# Fitting a nanobody to a nucleotidyl transferase domain protein

This site poses a problem of mixed chemistry: aromatic and aliphatic side chains that favor burial lie among charged ones that need water or a polar partner. A binder must cover the first kind without stranding the second. The target is a polymerase nucleotidyl transferase domain-containing protein, possibly just one domain of it, and the binder is a 117-residue nanobody.

Target sequence: MDQSKVEKAVREYREGLEKLFGDQLVGVTLYGSFARGEGREDSDIDVLCVLRGPFDYGEAVRRSSELTASLSLAYDVVLSRVFVSEADLKTRNLPFFMNVRREGVPA

Starting nanobody: EVQLVESGGGLVQTGGSLRLSCTASGSISSFLLMGWYRQVPGTQYELVAGIFSEGAIYYEDSVKGRFTISRDNAKNTLYLQMNSLKPEDTGMYYCAGDDLGSGDPSWGQGTQVTVSS

Predicted starting complex, target first:
């Protein structure tokens, strides 16, 4: 998979999320194999969607589902997203969060 | 404080299967992320497969399509079905979770998986 295609897909995804969530969206962070430069043709594009303050996870998923599906189809990729709060991302000590803080690529 | 206990590791030949289990002493439904880690060379732990509190699932590329994570909240148990095992999958596997109310993650003791050629 072309790195330029990954960057374009993630940028469009962030822009779409900005329209959906407005000021609540802190940012989108690429993680996983593509963030490490190890992505393959069949790799998921793993993105962490960071929201300000408390939110309803089911609501966030529902609001973003059409955007996620349409961009996945348009780019012929699998966009895999997870929502977390900014507070959790900054403070949690599980290795996953520590690795994202170290290796994640802001979009 | 929730305690986690792993089981299911062992020695298996290439192409074989193992099923790991992780039983918690309390509810796992409040964990932000619960998953299986393995130790990566250079002392970093890497998330192999994880389930987020809202049900989203993550797999590392190297195991996608071969491993399946699942949980049973009524039994406070997390599972990892490991199929089509390769020698590269050899390692110590840890169950770990990040309780929403806790400052530190909970870890199991680890279970060894060894895949022979």
């Amino acid at each position: 998979m072309d790195q330029s295609k990954v960057e374009k897909a993630v940028r469009e995804y962030r822009e779409g999320l900005e329209k959906l969530f407005g000021d609540q969206l802190v940012g989108v962070t690429l993680y996983g194999s593509f963030a490490r430069g190890e992505g393959r043709e069949d790799s998921d594009i793993d993105v962490l969607c960071v929201l300000r303050g408390p939110f309803d996870y089911g609501e966030a998923v529902r609001r973003s589902s059409e955007l996620t599906a349409s961009l996945s189809l348009a780019y012929d990729v699998v966009l895999s997203r997870v929502f977390v709060s900014e507070a959790d991302l900054k403070t949690r000590n599980l290795p996953f969060f520590m690795n994202v803080r170290r290796e994640g690529v802001p979009a | 404080e929730v305690q986690l206990v792993e089981s299911g590791g062992g020695l298996v030949q290439t192409g074989g299967s193992l099923r790991l289990s992780c039983t918690a002493s309390g509810s796992i439904s409040s964990f932000l992320l619960m998953g299986w880690y393995r130790q990566v060379p250079g002392t970093q732990y890497e998330l192999v497969a994880g389930i987020f509190s809202e049900g989203a699932i993550y797999y590392e590329d190297s195991v996608k399509g071969r491993f399946t994570i699942s949980r049973d909240n009524a039994k406070n148990t997390l599972y990892l079905q490991m199929n089509s095992l390769k020698p590269e999958d050899t390692g110590m596997y840890y169950c770990a979770g990040d309780d929403l109310g806790s400052g530190d993650p909970s870890w199991g003791q680890g279970t060894q998986v060894t895949v022979s050629s």

All structures and mutation effects here come from computation, not experiment. Residues are numbered sequentially along each chain, without an antibody numbering scheme. Mutations always refer to the binder, and each variant is built on, and compared with, the best design so far.

## E54A and Y58L

If E54A and Y58L are introduced into CDR2, binding is predicted to improve greatly. Ala54 keeps the contact that glutamate made with the target's Tyr57, without the charge. Tyr58 lay against target Tyr31 and Asp46, whereas Leu58 meets Val82 and Phe96, plausibly a better setting for a nonpolar side chain. The binder's Lys64 also gains a salt bridge to target Asp46. Both mutations are carried forward and share the credit.

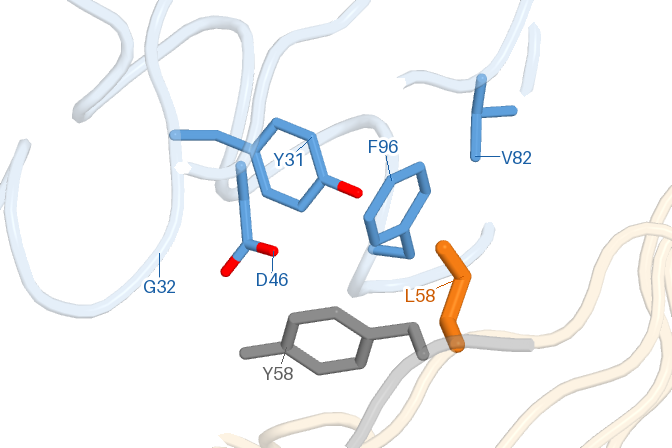
Y58L with target Tyr31, Asp46, Val82 and Phe96; the old side chain is gray, the new one orange and the target's residues blue. Here and below, any dashes link polar atoms that lie close in one sampled model; the description keeps to bonds found in a majority of the models.

## L33P and A56G

The L33P and A56G substitutions sharply reduce predicted affinity. Leu33 in CDR1 rests on the target's Leu94, Phe96 and Phe97; proline reaches Arg92 and Leu94 but neither aromatic ring. The neighboring Leu32 loses its contacts too, and Gly56 only grazes target Tyr57, which alanine lay against. Lost nonpolar burial is a likely cause.

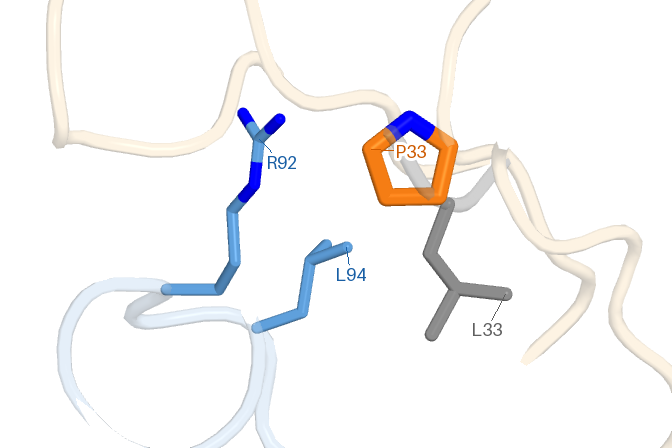
L33P with target Arg92 and Leu94.

## F52N and D99S

The binder bearing F52N and D99S is expected to stick far less well than the best design so far. No reliable bound structure emerges, so only the old contacts offer clues. Phe52 in CDR2 covers target Val82 and Val84, which polar asparagine may suit poorly, while Asp99 in CDR3 only brushes target Arg92.

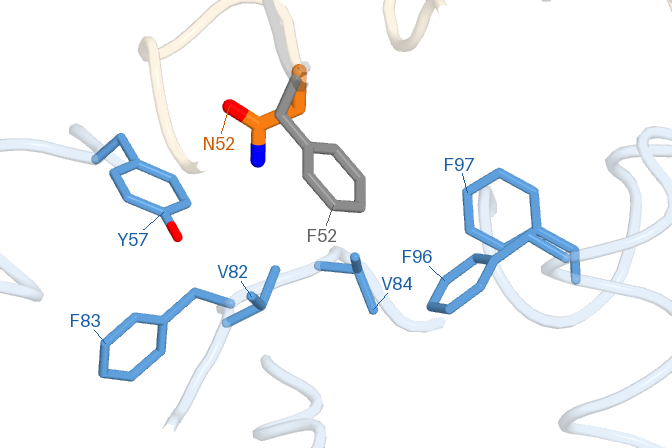
F52N with target Tyr57, Val82, Val84 and Phe96.

## L33G and L58Y

With L33G and L58Y, predicted affinity falls far below that of the best design so far, and the binder's placement becomes uncertain. Glycine removes the side chain covering target Leu94, Phe96 and Phe97. Tyrosine replaces the leucine beside target Val82 and Phe96, so both changes disturb a nonpolar patch.

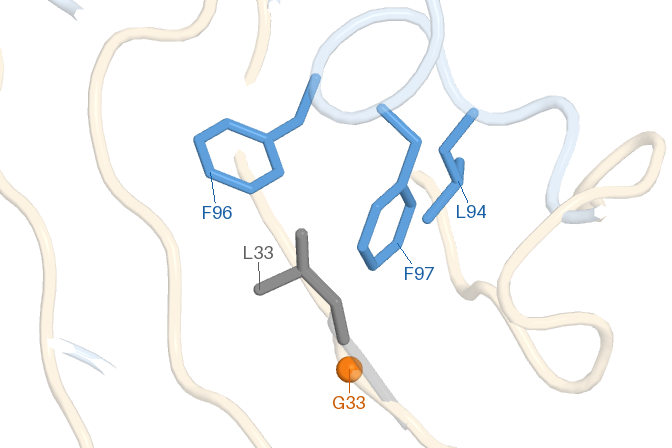
L33G with target Leu94, Phe96 and Phe97.

## D98R and G103I

For D98R and G103I in CDR3, predicted binding moves steeply downward, with no dependable model of the complex. Asp98 touches target Leu94 and forms a salt bridge with Arg92, so arginine could turn attraction into repulsion. Isoleucine adds bulk where glycine was only skimming target Asn93.

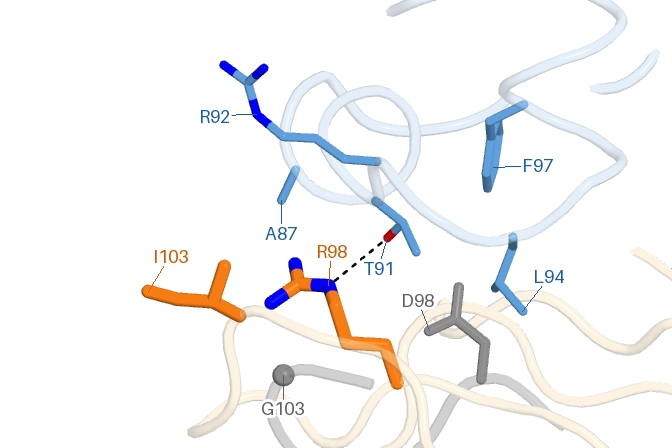
D98R and G103I with target Thr91, Arg92 and Leu94.

## F52L, L100R and G103L

Introducing F52L, L100R and G103L is predicted to improve binding. Position 52 stays hydrophobic but trades target Val82 and Val84 for Tyr57. Arg100, like the leucine before it, hardly reaches target Arg92. Leu103 lies against target Thr91 and makes a backbone-to-backbone hydrogen bond with Asn93, to which the binder's Asp104 now also bonds.

Closer engagement of this target loop may help, although the three effects cannot be separated. All three mutations are carried forward.

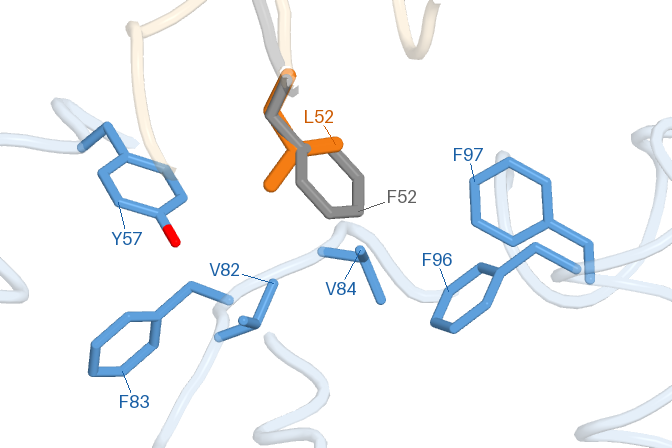
F52L with target Tyr57, Val82, Val84 and Phe96.

## L32E, L33M and S102W

The L32E, L33M and S102W substitutions greatly reduce computed affinity and leave the binding mode unresolved. Leu32 contacts target Asp88, Arg92 and Phe97, so glutamate would bring negative charge near both an acid and an aromatic ring. Methionine reshapes the contact of Leu33 with the target's phenylalanines, and bulky tryptophan replaces a serine whose backbone bonds to target Arg92.

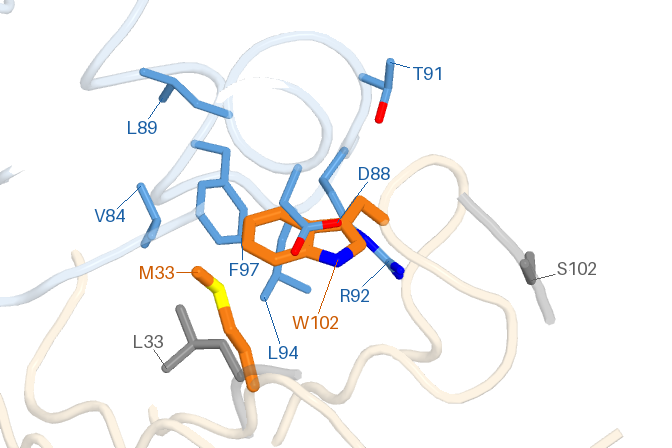
S102W and L33M with target Thr91, Arg92, Leu94 and Phe97.

## L33F, L52I and R100P

The binder bearing L33F, L52I and R100P is predicted to hold the target much more weakly, and it cannot be placed with confidence. Phenylalanine may be too large for the space beside target Phe96 and Phe97. Isoleucine branches closer to the backbone than the leucine touching target Tyr57, and proline restricts CDR3 near target Arg92. Being hydrophobic does not guarantee a fit.

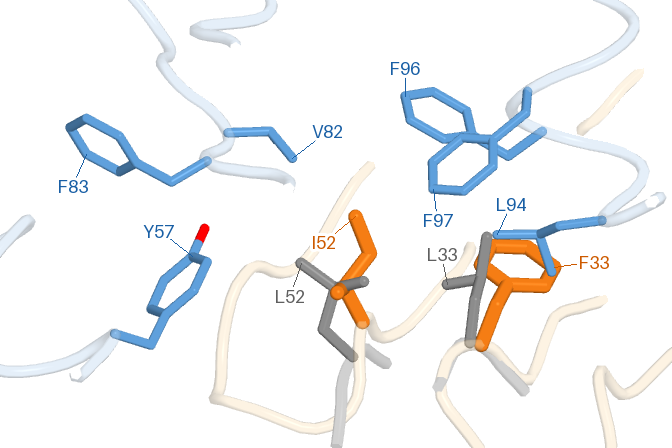
L33F and L52I with target Tyr57, Leu94, Phe96 and Phe97.

## L33G, D104E and P105I

With L33G, D104E and P105I, modelled affinity drops sharply and no convincing complex forms. Glycine again strips the side chain from position 33. Glutamate lengthens the residue that hydrogen-bonds to target Asn93, while isoleucine replaces a proline resting on Asn93 and Leu94. The loss of Leu33 is a recurring suspect, but the CDR3 changes may contribute.

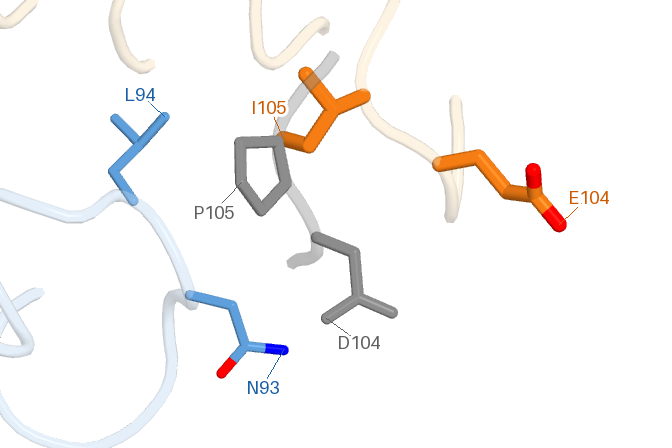
P105I and D104E with target Asn93 and Leu94.

## L52H and D104W

For L52H and D104W, the predicted direction of binding is strongly downward, with no trustworthy arrangement to inspect. Histidine puts a polar ring where leucine meets target Tyr57. Tryptophan removes the carboxylate from a residue that bonds to target Asn93 and demands far more room. Either could be responsible.

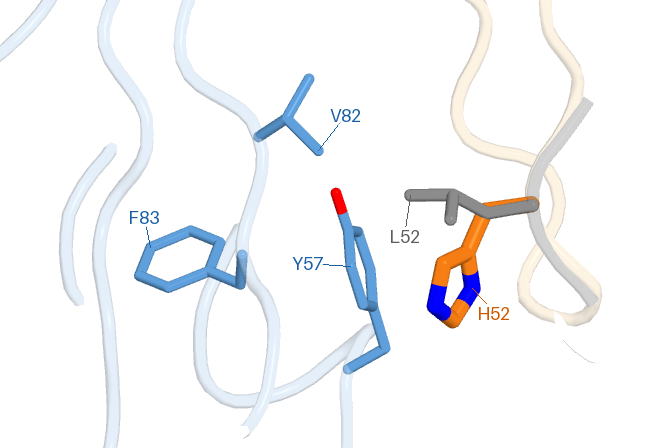
L52H with target Tyr57, Val82 and Phe83.

## L33G, D99L and S102N

If L33G, D99L and S102N are introduced, binding is expected to weaken greatly. The bound geometry is again uncertain. Asp99 and Ser102 both bond to target Arg92 through their backbones, which new side chains could in principle preserve. Gly33 has no way to replace leucine's contact with the target's aromatic rings, making it the likelier cause.

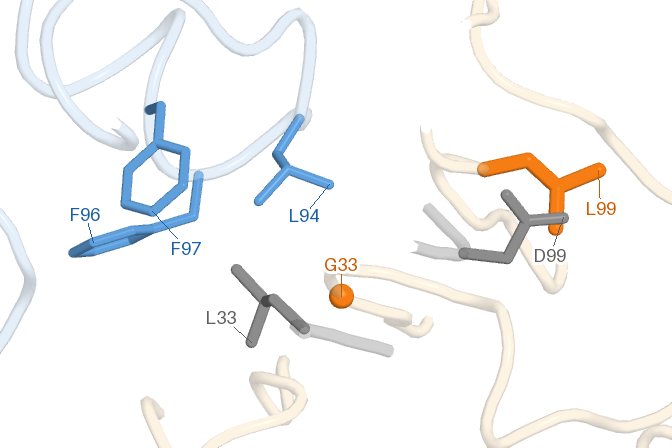
L33G and D99L with target Leu94, Phe96 and Phe97.

## L32Y, L58I and L103G

The L32Y, L58I and L103G substitutions enhance predicted affinity. Tyr32 keeps leucine's contacts with target Arg92 and Phe97 but leaves Asp88; an aromatic ring can suit both a guanidinium group and another ring. Ile58 still covers target Val82 and Phe96, and the framework's Trp107 gains contact with target Leu94.

Restoring Gly103 gives up the contacts with target Thr91 and Asn93, and the hydrogen bonds from binder Ser102 and Asp104 also disappear. Those interactions therefore seem dispensable. All three mutations are carried forward.

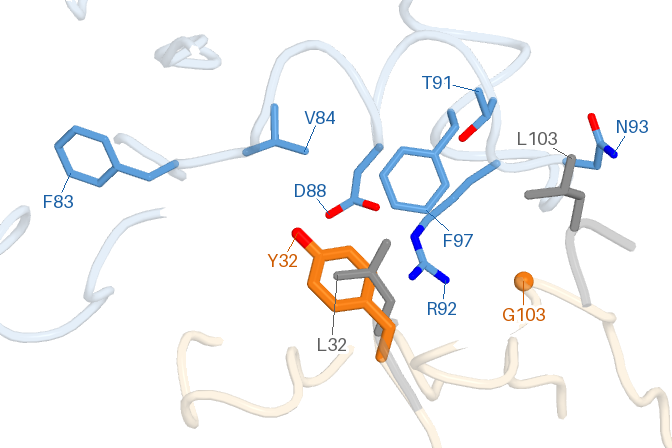
L32Y and L103G with target Asp88, Arg92, Asn93 and Phe97.

## L52P, I58L and G97P

The binder bearing L52P, I58L and G97P is predicted to stick far worse than the best design so far, without a well-defined position on the target. Leu58 already served beside target Val82 and Phe96 in earlier designs, so suspicion falls on the prolines. One replaces the leucine touching target Tyr57, the other a flexible glycine near target Leu94, and either could distort its loop.

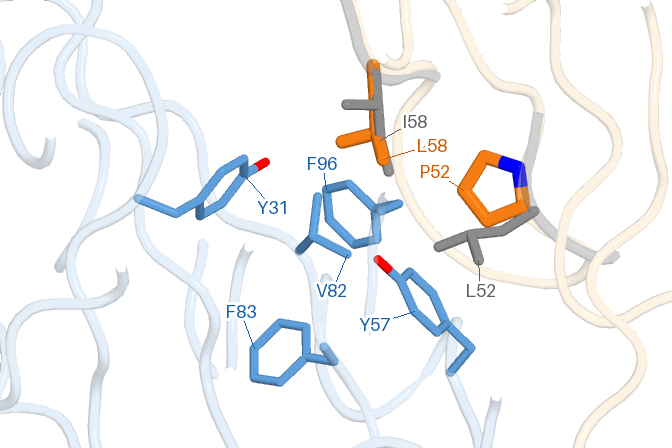
I58L and L52P with target Tyr57, Val82 and Phe96.

## Y32L and D99L

With Y32L and D99L, computed affinity decreases. Leu32 regains target Asp88 while keeping Arg92 and Phe97, and Leu99 preserves the backbone hydrogen bond to Arg92. However, the binder's Arg100 loses its own backbone bond to that arginine, and Trp107 leaves target Leu94 as binder Leu33 and Tyr37 return to it. The result fits a preference for Tyr32 without isolating it.

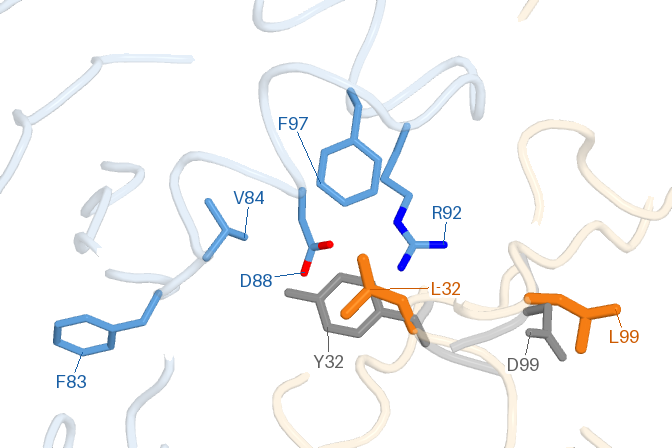
Y32L and D99L with target Asp88, Arg92 and Phe97.

## A54S, D98Y and R100H

For A54S, D98Y and R100H, predicted binding heads sharply downward, and no credible complex is found. Tyrosine cannot reproduce the salt bridge from Asp98 to target Arg92, the most evident chemical loss. Serine adds a hydroxyl beside target Tyr57, and histidine replaces an arginine whose backbone bonds to target Arg92.

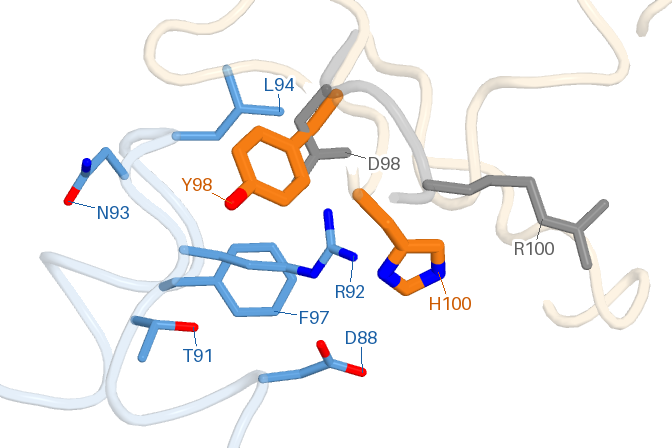
D98Y and R100H with target Asp88, Arg92 and Leu94.

## A54V and I58S

Introducing A54V and I58S is predicted to weaken binding severely, leaving the binder's orientation in doubt. Small, polar serine would probably uncover target Val82 and Phe96, which both leucine and isoleucine reach. Valine adds branching next to target Tyr57 and may contribute as well.

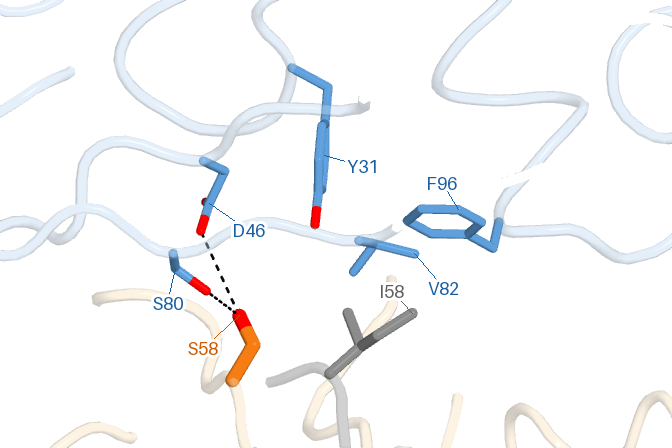
I58S with target Tyr31, Asp46, Val82 and Phe96.

## Y32L, A54D and P105I

The Y32L, A54D and P105I substitutions strongly reduce predicted affinity. Leu32 again adds target Asp88 to its contacts. Asp54 still touches target Tyr57, but brings a charge there, and the binder's Leu52 loses that ring. Ile105 makes fuller contact with target Asn93 and Leu94 than proline did, while Trp107 loses Leu94. Poorer coverage of Tyr57 may outweigh the new contacts.

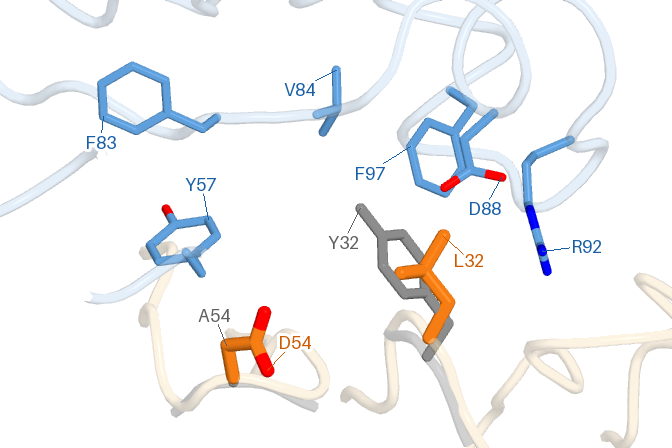
Y32L and A54D with target Tyr57, Asp88, Arg92 and Phe97.

## Y32L, I58M and D99R

The binder bearing Y32L, I58M and D99R is expected to stick much less well than the best design so far. Leu32 resumes its earlier contacts, Met58 still meets target Val82 and Phe96, and Arg99 keeps the backbone bond to target Arg92, though it adds positive charge nearby. Binder Glu60 loses its salt bridge to target Arg36, and Arg100 loses its bond to Arg92 as Ser102 gains one. These shifts only partly explain so large a drop.

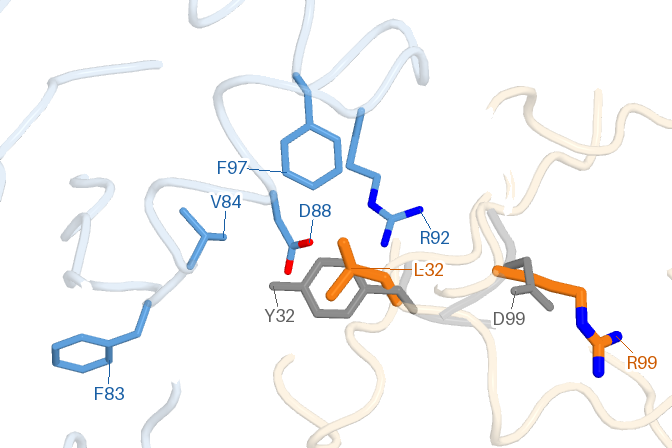
Y32L and D99R with target Asp88, Arg92 and Phe97.

## The resulting design

The best design overall is the one produced by L32Y, L58I and L103G. Relative to the start it carries L32Y, F52L, E54A, Y58I and L100R. Its interface is modelled with confidence, and its predicted binding is far better.

Final nanobody: EVQLVESGGGLVQTGGSLRLSCTASGSISSFYLMGWYRQVPGTQYELVAGILSAGAIIYEDSVKGRFTISRDNAKNTLYLQMNSLKPEDTGMYYCAGDDRGSGDPSWGQGTQVTVSS

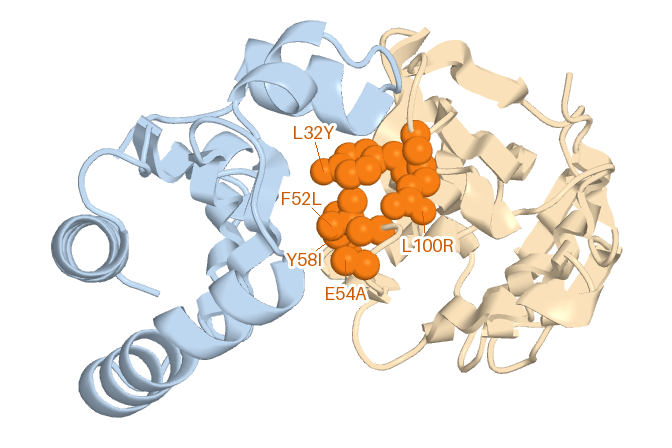
The final complex, with the target pale blue, the binder pale orange and the side chains that differ from the start as orange spheres.

## What this target wants from a binder

The predictions favor close nonpolar coverage of the target's Val82, Phe96 and Phe97, using Leu33, an aliphatic residue such as Ile58, and Tyr32, which also meets Arg92. Beside target Tyr57, they favor the uncharged trio Leu52, Ala54 and Ala56. In CDR3, they favor Asp98 for its salt bridge to target Arg92, supported by backbone bonds from positions 99 and 100.

The framework, which is never varied, completes the modelled interface. Tyr37, Tyr45, Leu47 and Trp107 cover target Leu94, Pro95 and Phe96. Glu46 and Glu60 pair with target Arg36, Asp61 with Arg40, and Lys64 with Asp44 and Asp46.

The predictions argue against replacing Leu33 or Asp98, putting polar side chains at positions 52 and 58, and adding prolines to the binding loops. Because every variant combines mutations, these preferences remain inferences from recurring patterns.